# Design review: a minibinder against a Variovorax WD40-like beta propeller repeat

The target is a WD40-like Beta Propeller Repeat protein from Variovorax.

Target sequence: MNMMRLEGQNFAELKAPTDAQIRRRVLALQSAGKHSYASLTSEDGSYVQVAGGQATCMVERFDPTTGKRERAFHDKPSPVFPDGTLLVFGAGELTLKSDEWFVADPVVEIFLCFKEHRQYPDTVSWRAAPGF

Starting binder sequence: MSRLEKLERALEIASDERSLNRLLQLFYDKVVNYFGDKYNDEIAKEVRNIVEIFKESKGDADFVLEKLKGLSDEMLDVLFSFLKEFIKFEN

Modelled complex:
Amino acid sequence: MNMMRLEGQNFAELKAPTDAQIRRRVLALQSAGKHSYASLTSEDGSYVQVAGGQATCMVERFDPTTGKRERAFHDKPSPVFPDGTLLVFGAGELTLKSDEWFVADPVVEIFLCFKEHRQYPDTVSWRAAPGF
Amino acid sequence: MSRLEKLERALEIASDERSLNRLLQLFYDKVVNYFGDKYNDEIAKEVRNIVEIFKESKGDADFVLEKLKGLSDEMLDVLFSFLKEFIKFEN
Repeated sequence: MNMMRLEGQNFAELKAPTDAQIRRRVLALQSAGKHSYASLTSEDGSYVQVAGGQATCMVERFDPTTGKRERAFHDKPSPVFPDGTLLVFGAGELTLKSDEWFVADPVVEIFLCFKEHRQYPDTVSWRAAPGF
Repeated sequence: MSRLEKLERALEIASDERSLNRLLQLFYDKVVNYFGDKYNDEIAKEVRNIVEIFKESKGDADFVLEKLKGLSDEMLDVLFSFLKEFIKFEN
């Protein structure tokens, strides 16, 4: 029961992506490039989504049974970007809190946990996403 | 191009909040990638200083150049290498 779809900016949809395919696509994201966002969607309509790339990523998740869209955050704020800083990517911009900036490696782990229906890393927390 | 000319051109491109944040975001990506395992709190402090300088600049390249004199030579080399690339690809 794990028919996932990996979608993103300017690449063909991957049905039932492998861990290696997910890792490659997430690590290749660049905010300024043609590949600045990706989503991994389950058959039930739930998803995880990343915008940005490299050291400047934002992650959201969606649960269709509750209608909740949530943004990932961690324990420590960015030493560089204060609350209210814009993350700019190919489809627009997002206003982030200082603790919502991720480097891509943890984002890969979040996507793999989602794919395998595993608990997300203990260092990652979730809050209501802006704009609901 | 001189350093002042690179700053002038970059600030013309990054003339509003969106474009300035885009420049700073890409610069941060470059720094983290360049330093790799050597990235640390001292390097992060220099990046924060650069972010603040650019946000205070109001497009004034001479202001930025003067404020940048307090940064390490290695960080300045990274910044101006990035700005050369940024100008090239945004044109």

All structures and changes in binding described here are computed predictions, and none comes from a measurement.

## Step 1: N21L and L26I

With N21L and L26I, both in binder helix 2, computed binding drops sharply from that of the starting design. Each new side chain keeps its predecessor's partner, target Leu86 for position 21 and target Ala32 for position 26. Nearby, however, binder Gln25 loses its hydrogen bonds to target Ser31 and Thr56, and binder Glu17 leaves target Leu86. The replacements may shift how the helix sits.

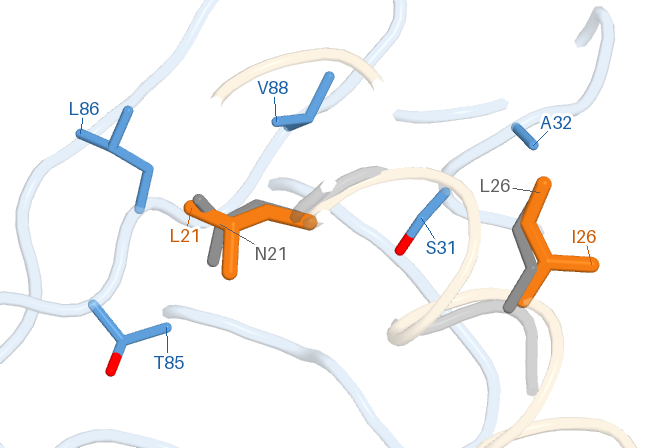
N21L and L26I, with old side chains in gray, new ones in orange, and target residues including Ala32 and Leu86 in blue. The close-ups each come from a single predicted structure, whose polar contacts are dashed; the discussion ignores those that don't recur across predictions.

## Step 2: Q25W and V47K

Q25W in helix 2 and V47K in helix 3 are strongly disfavored by the calculation, which finds no reliable placement for the binder. In the running best, binder Gln25 hydrogen-bonds to target Ser31, Thr56 and the Val88 backbone, while binder Val47 rests against target Val80. Tryptophan may be too bulky for its site, and lysine brings a charge to a nonpolar contact. Either could be responsible.

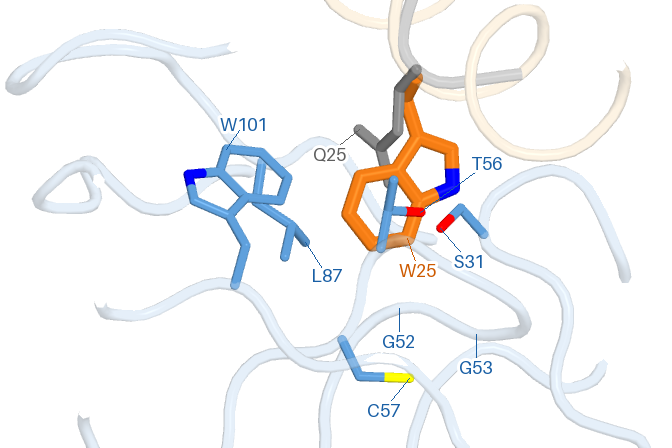
Q25W overlaid on the earlier design's pose, beside target Ser31, Thr56, Leu87 and Trp101.

## Step 3: R48K and V51L

The helix 3 pair R48K and V51L is predicted to be tolerated, with no clear gain. Binder Leu51 reaches target Phe81 as well as Val80. Binder Lys48, though, gives up arginine's contact with target Val80 and only grazes Pro79, which also loses its contact with binder Ala44. Gains and losses may cancel, and the starting design remains the running best.

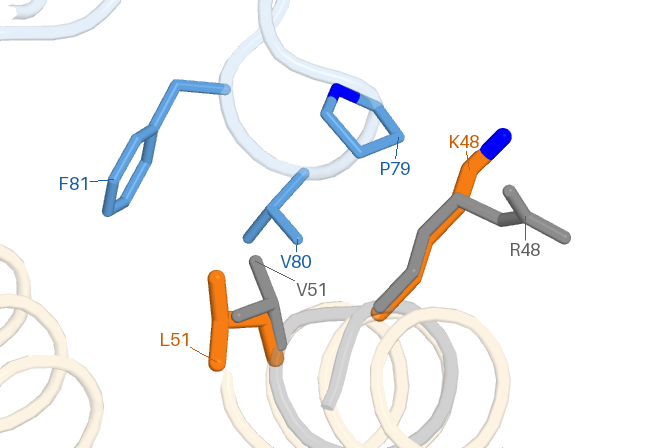
R48K and V51L with target Pro79, Val80 and Phe81.

## Step 4: Q25S and Y39I

After Q25S and Y39I, the modelled interface deteriorates. Binder Ser25 still touches target Thr56 but makes none of glutamine's hydrogen bonds, probably because it is too short, and binder Tyr28 comes away from Thr56. In a binder loop, Ile39 loses the faint contact that tyrosine has with target Val80. Position 25 seems the likelier cause, although the two are not separated.

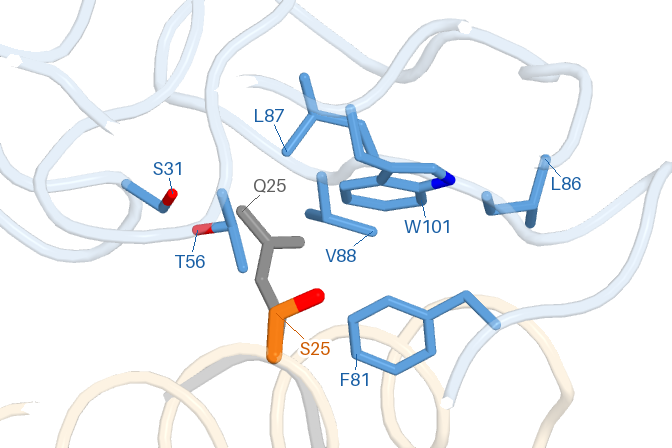
Q25S among target Ser31, Thr56, Leu87 and Val88.

## Step 5: N21A and Q25N

When N21A and Q25N are made together in helix 2, the modelled interface improves. Binder Ala21 keeps the contact with target Leu86. Binder Asn25 gives up glutamine's hydrogen bonds to target Ser31 and Thr56 and bonds to the backbone of both Leu86 and Val88.

An amide can donate and accept hydrogen bonds at once, and the shorter side chain may suit the edge of this target strand. Alanine, a helical turn away, may allow a closer approach. The gain belongs to the pair, and both are carried into the new running best.

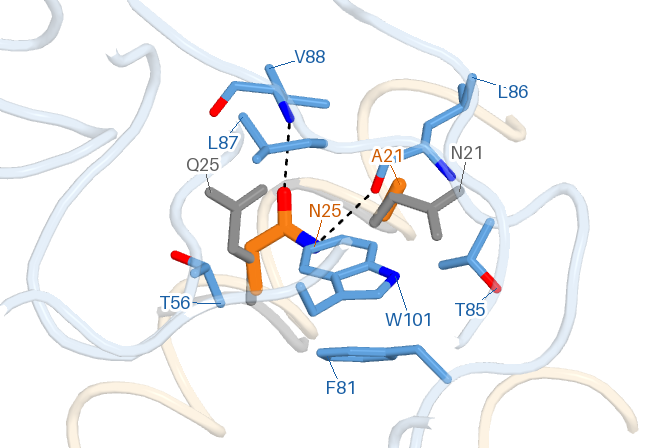
N21A and Q25N alongside target Leu86, Leu87 and Val88.

## Step 6: E17R and V51I

With E17R in helix 2 and V51I in helix 3, computed binding goes up. Binder Arg17 lies against target Leu86, as glutamate does, and adds a hydrogen bond to the Gly84 backbone. Binder Ile51 settles onto target Val80 and Phe81, which valine only brushes. Other contacts appear between binder Asn25 and target Leu87, binder Arg48 and target Pro79, and binder Phe89 and target Ala32, while binder Tyr28 leaves target Thr56.

A long hydrogen-bond donor and a fuller nonpolar side chain could both contribute. Both join the running best.

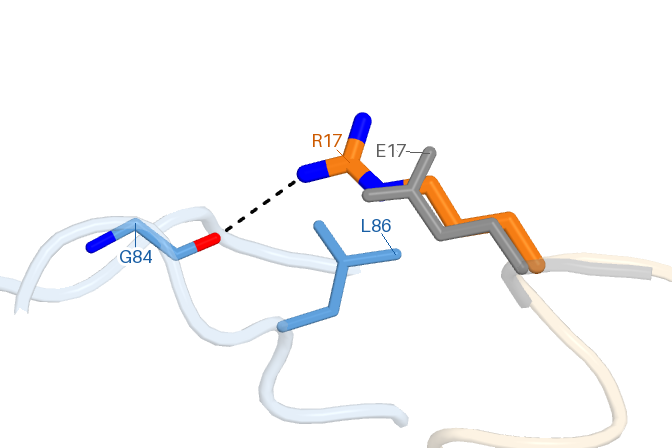
E17R next to target Gly84 and Leu86.

## Step 7: L24N and R48K

L24N with R48K is predicted to be highly damaging, and the binder's position becomes uncertain. In the running best, binder Leu24 in helix 2 only skims target Phe81, while binder Arg48 touches target Pro79 and Val80 and hydrogen-bonds to the Pro79 backbone. Since R48K is part of a tolerated pair in step 3, suspicion falls on asparagine, a polar residue that forms helices poorly. The light contact at position 24 does not itself explain so large a loss.

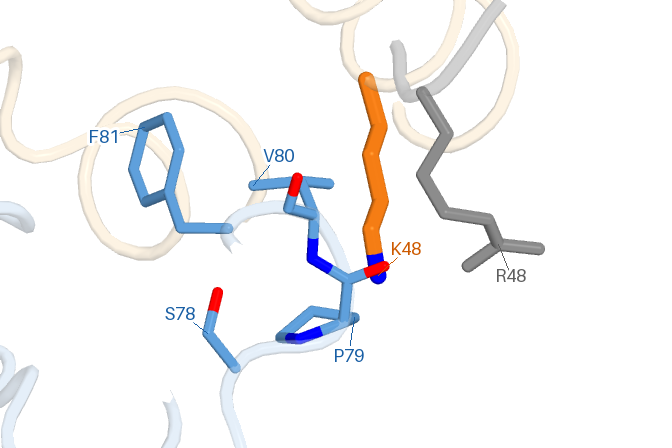
R48K superimposed on the earlier design's pose, near target Pro79, Val80 and Phe81.

## Step 8: R22K and R48K

R22K and R48K leave computed binding essentially unchanged. Binder Lys22, in helix 2, stays on target Val88 but loses Ala32. Binder Lys48 stays on target Val80 but loses Pro79, including the backbone hydrogen bond, and binder Asn25 slips off target Leu87. These contacts appear dispensable when both replaced positions remain long and positively charged. Neither lysine is kept.

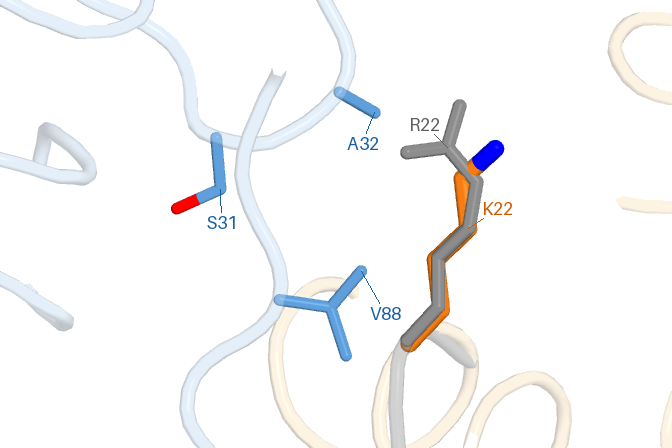
R22K with target Ser31, Ala32 and Val88.

## Step 9: R17V and D29L

The calculation heavily disfavors R17V with D29L and gives no dependable complex. In the running best, binder Asp29 in helix 2 hydrogen-bonds to the backbone of target Ala55 and Thr56 and to the Thr56 side chain. Leucine's side chain cannot do this, nor can valine reproduce the bond from binder Arg17 to target Gly84. Losing polar anchors at two separate points plausibly unseats the helix.

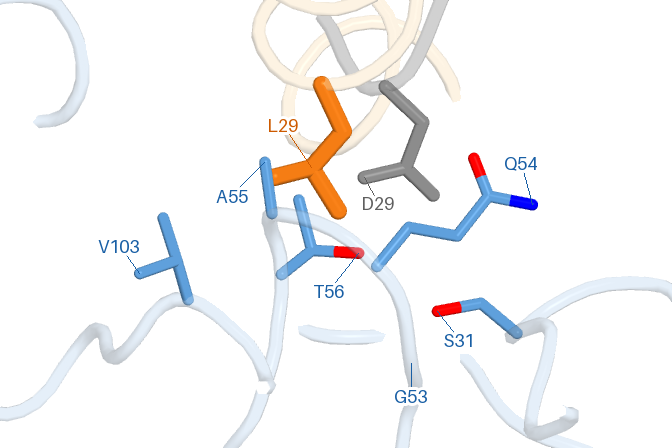
D29L placed on the earlier design's pose, facing target Gln54, Ala55 and Thr56.

## Step 10: R17S and N25H

With R17S and N25H, the modelled interaction gets much weaker. Binder Ser17 has no stable contact with the target. Binder His25 keeps the backbone bonds to target Leu86 and Val88 and touches more of the site, including Ser31, Thr56 and Trp101. Yet binder Arg18 loses its packing against target Glu93, binder Arg22 leaves target Val88, and binder Asp29 loses its bond to the target Thr56 backbone. The larger ring may displace its neighbors just as the anchor at position 17 is removed.

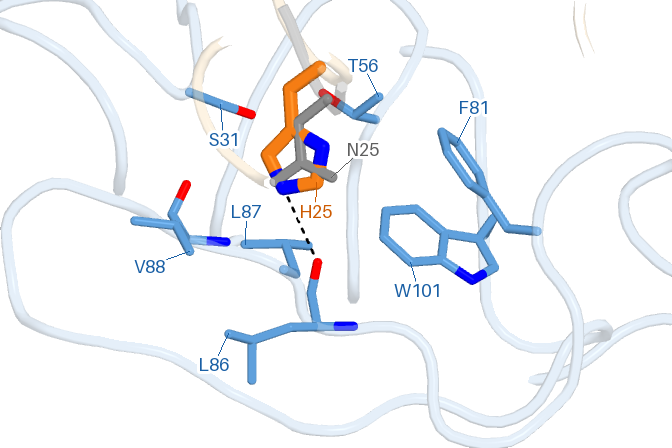
N25H among target Ser31, Thr56, Leu86, Val88 and Trp101.

## Step 11: A44V and R48K

A44V and R48K, both in helix 3, are predicted to be tolerated without benefit. Binder Val44 meets target Pro79 as alanine does, so there seems to be room for a slightly larger nonpolar group. Binder Lys48 again keeps target Val80 while losing both the packing and the hydrogen bond at Pro79. The running best is unchanged.

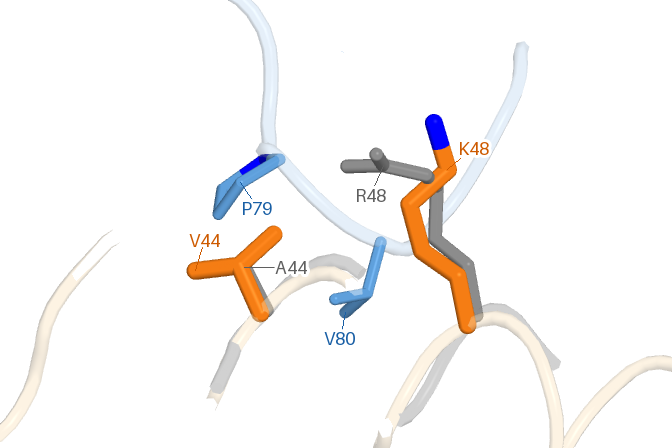
A44V and R48K beside target Pro79 and Val80.

## Step 12: N25D and R48M

Under N25D and R48M, computed binding falls steeply, and no trustworthy pose emerges. Aspartate has nearly the shape of binder Asn25 but lacks its hydrogen-bond donor, and would put a negative charge against the backbone of target Leu86 and Val88. Methionine removes the charge of binder Arg48 and its ability to bond to target Pro79. Both explanations are chemical inferences, with no new contacts to check them against.

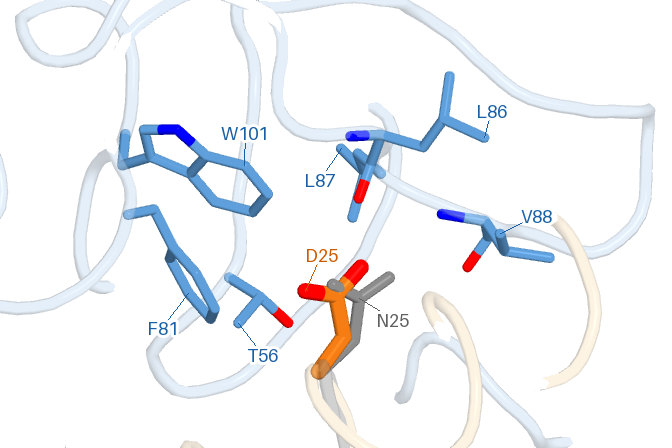
N25D overlaid on the earlier design's pose, next to target Leu86, Leu87 and Val88.

## Step 13: R22M and D29R

R22M and D29R make the modelled interface deteriorate severely. Binder Met22 preserves the contacts with target Ala32 and Val88. Binder Arg29 hydrogen-bonds to target Gln54 but loses aspartate's bonds to Ala55 and Thr56. Farther off, binder Arg17 loses its bond to target Gly84, binder Asn25 leaves target Leu87, and binder Arg48 shifts its packing from target Pro79 to Pro82. A long, positive donor probably fits poorly against a loop that offers backbone NH groups.

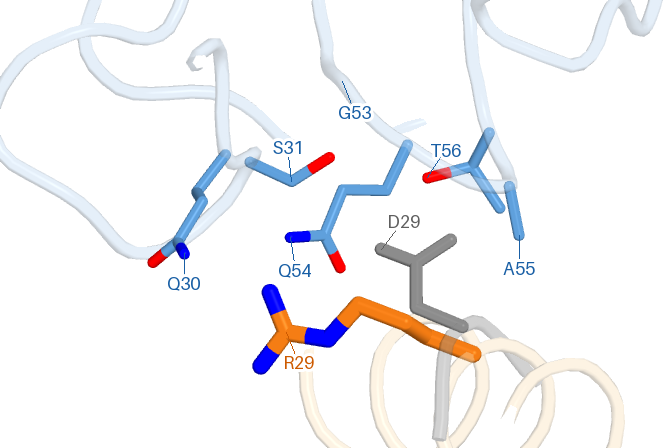
D29R facing target Gln54, Ala55 and Thr56.

## Step 14: N25M and F89I

The combination of N25M and F89I is disfavored by the calculation. Binder Met25 nestles against target Thr56, Leu87, Val88 and Trp101, but the hydrogen bonds to the strand backbone are gone. In binder helix 5, Ile89 loses phenylalanine's contact with target Ala32, and binder Arg48 no longer packs against target Pro79. Extra nonpolar contact at position 25 apparently does not cover these losses.

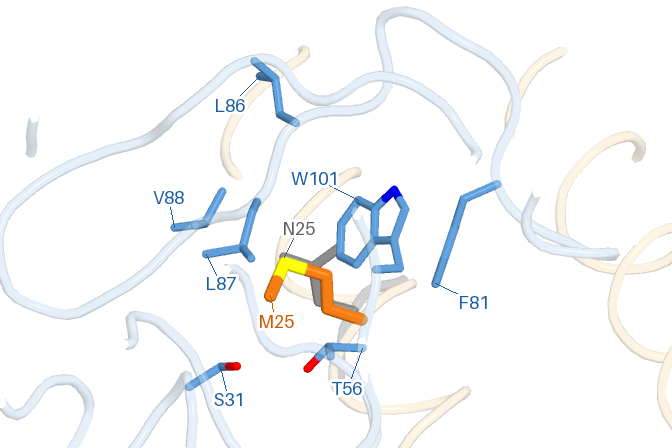
N25M surrounded by target Thr56, Leu87, Val88 and Trp101.

## Step 15: L24Y and A44E

With L24Y and A44E, computed binding goes down. Binder Tyr24, like leucine, only grazes target Phe81, and binder Glu44 still meets target Pro79, while binder Ile51 loses target Val80. A charge beside this nonpolar target loop, or the added bulk of tyrosine, could disturb helix 3. The contacts change too little to say which.

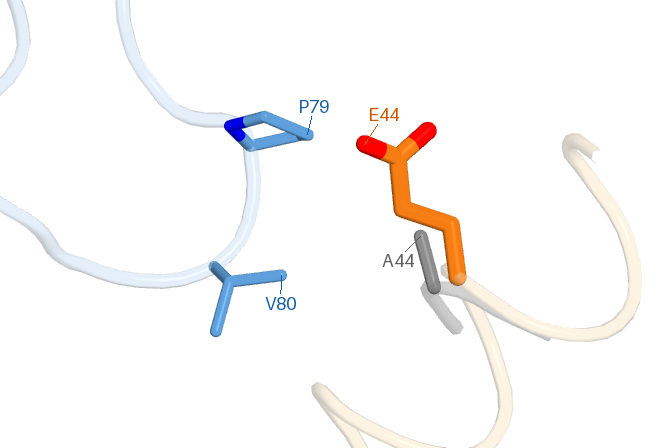
A44E with target Pro79 and Val80.

## Step 16: R48E and I51V

R48E and I51V weaken the modelled interaction. Binder Glu48 loses the backbone hydrogen bond to target Pro79 and keeps only marginal contact with Pro79 and Val80. Binder Val51 no longer reaches target Phe81, and binder Ala44 leaves target Pro79. Helix 3 seems to loosen its hold on the loop, through the reversed charge, the smaller side chain or both.

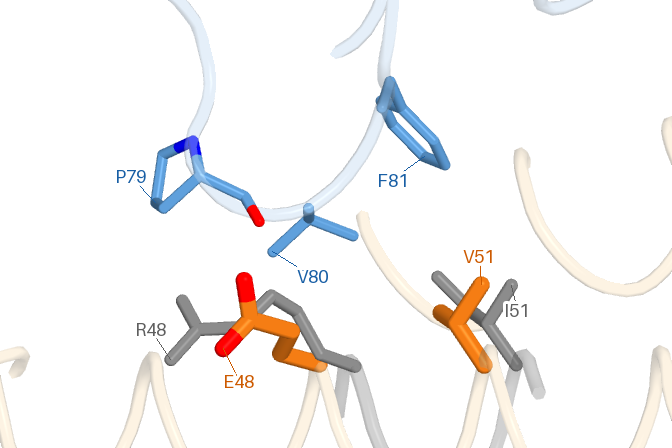
R48E and I51V near target Pro79, Val80 and Phe81.

## Step 17: D29S and F89V

After D29S and F89V, computed binding holds about level. Binder Ser29 keeps contact with target Gln54 and a hydrogen bond to the Ala55 backbone, though it loses Thr56. Binder Val89 has no stable target contact, and binder Asn25 leaves target Leu87. A small hydrogen-bond acceptor thus appears sufficient at position 29, and the contact of binder Phe89 with target Ala32 looks optional. Neither replacement is carried forward.

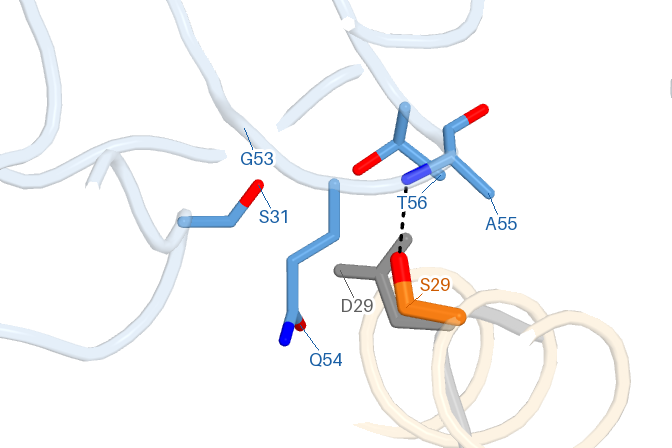
D29S beside target Gln54, Ala55 and Thr56.

## Step 18: R48E and F89Y

Pairing R48E with F89Y is predicted to be damaging. Binder Glu48 lies against target Pro79 and Val80 but cannot donate arginine's hydrogen bond. Binder Ala44 again leaves target Pro79, and binder Tyr89 does not hold target Ala32. Lysine also lacks that bond in tolerated variants, so the negative charge is a likelier problem than the missing bond, although tyrosine may contribute.

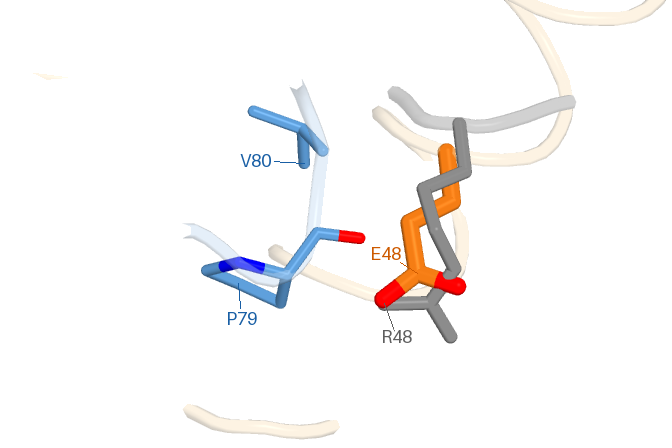
R48E alongside target Pro79 and Val80.

## Step 19: R17E and N25Q

R17E and N25Q restore two starting residues, and the modelled interaction gets weaker. Binder Glu17 keeps target Leu86 but loses the bond to Gly84. Binder Gln25 regains its bonds to target Ser31 and Thr56 and keeps the one to Val88, but lacks the one to the Leu86 backbone. Binder Tyr28 returns to target Thr56, while binder Phe89 leaves target Ala32. The result suggests that bonds along the strand backbone are worth more than those regained, without separating the two replacements.

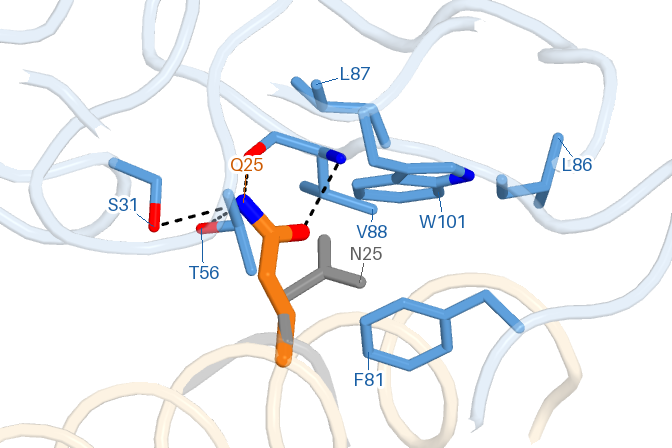
N25Q among target Ser31, Thr56, Leu86 and Val88.

## The overall best design

The design from step 6, carrying E17R, N21A, Q25N and V51I, is the overall best, and its predicted binding is far better than that of the starting design.

Final binder sequence: MSRLEKLERALEIASDRRSLARLLNLFYDKVVNYFGDKYNDEIAKEVRNIIEIFKESKGDADFVLEKLKGLSDEMLDVLFSFLKEFIKFEN

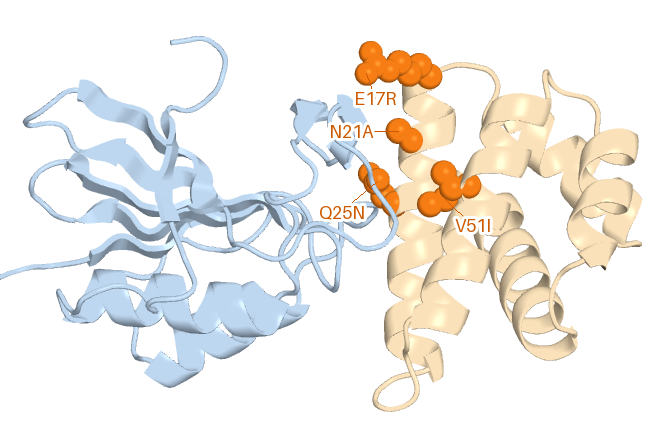
The whole final complex, with the target in pale blue, the binder in pale orange, and the side chains changed from the start as orange spheres.

## What this target wants from a binder

The predictions favor one helix laid along the target strand from Gly84 to Val88, and another covering the target loop from Pro79 to Phe81. Every step changes two residues, so preferences at single positions are inferences.

On binder helix 2, the calculation favors Asn25 bonding to the backbone of target Leu86 and Val88, together with a small Ala21 and an Arg17 that reaches target Gly84. Binder position 29 suits a short acceptor, aspartate or serine, facing the target Ala55 backbone. Binder position 22 accepts arginine or lysine. The salt bridge from binder Arg18 to target Glu93 and the packing of binder Tyr28 and Val32 against target Ala55 are part of the modelled interface, but these residues are never varied.

On binder helix 3, the predictions favor nonpolar side chains against the target loop: alanine or valine at 44, valine at 47, and isoleucine at 51 reaching both target Val80 and Phe81. Binder position 48 does best with a positive charge, from arginine or lysine.

The disfavored variants suggest avoiding bulky, acidic or very short side chains at binder position 25, leucine or arginine at 29, glutamate at 44 or 48, and the loss of Arg17 or Leu24. Added contact alone is a poor guide, since the predictions favor compact polar groups matched to the target's backbone at positions 25 and 29.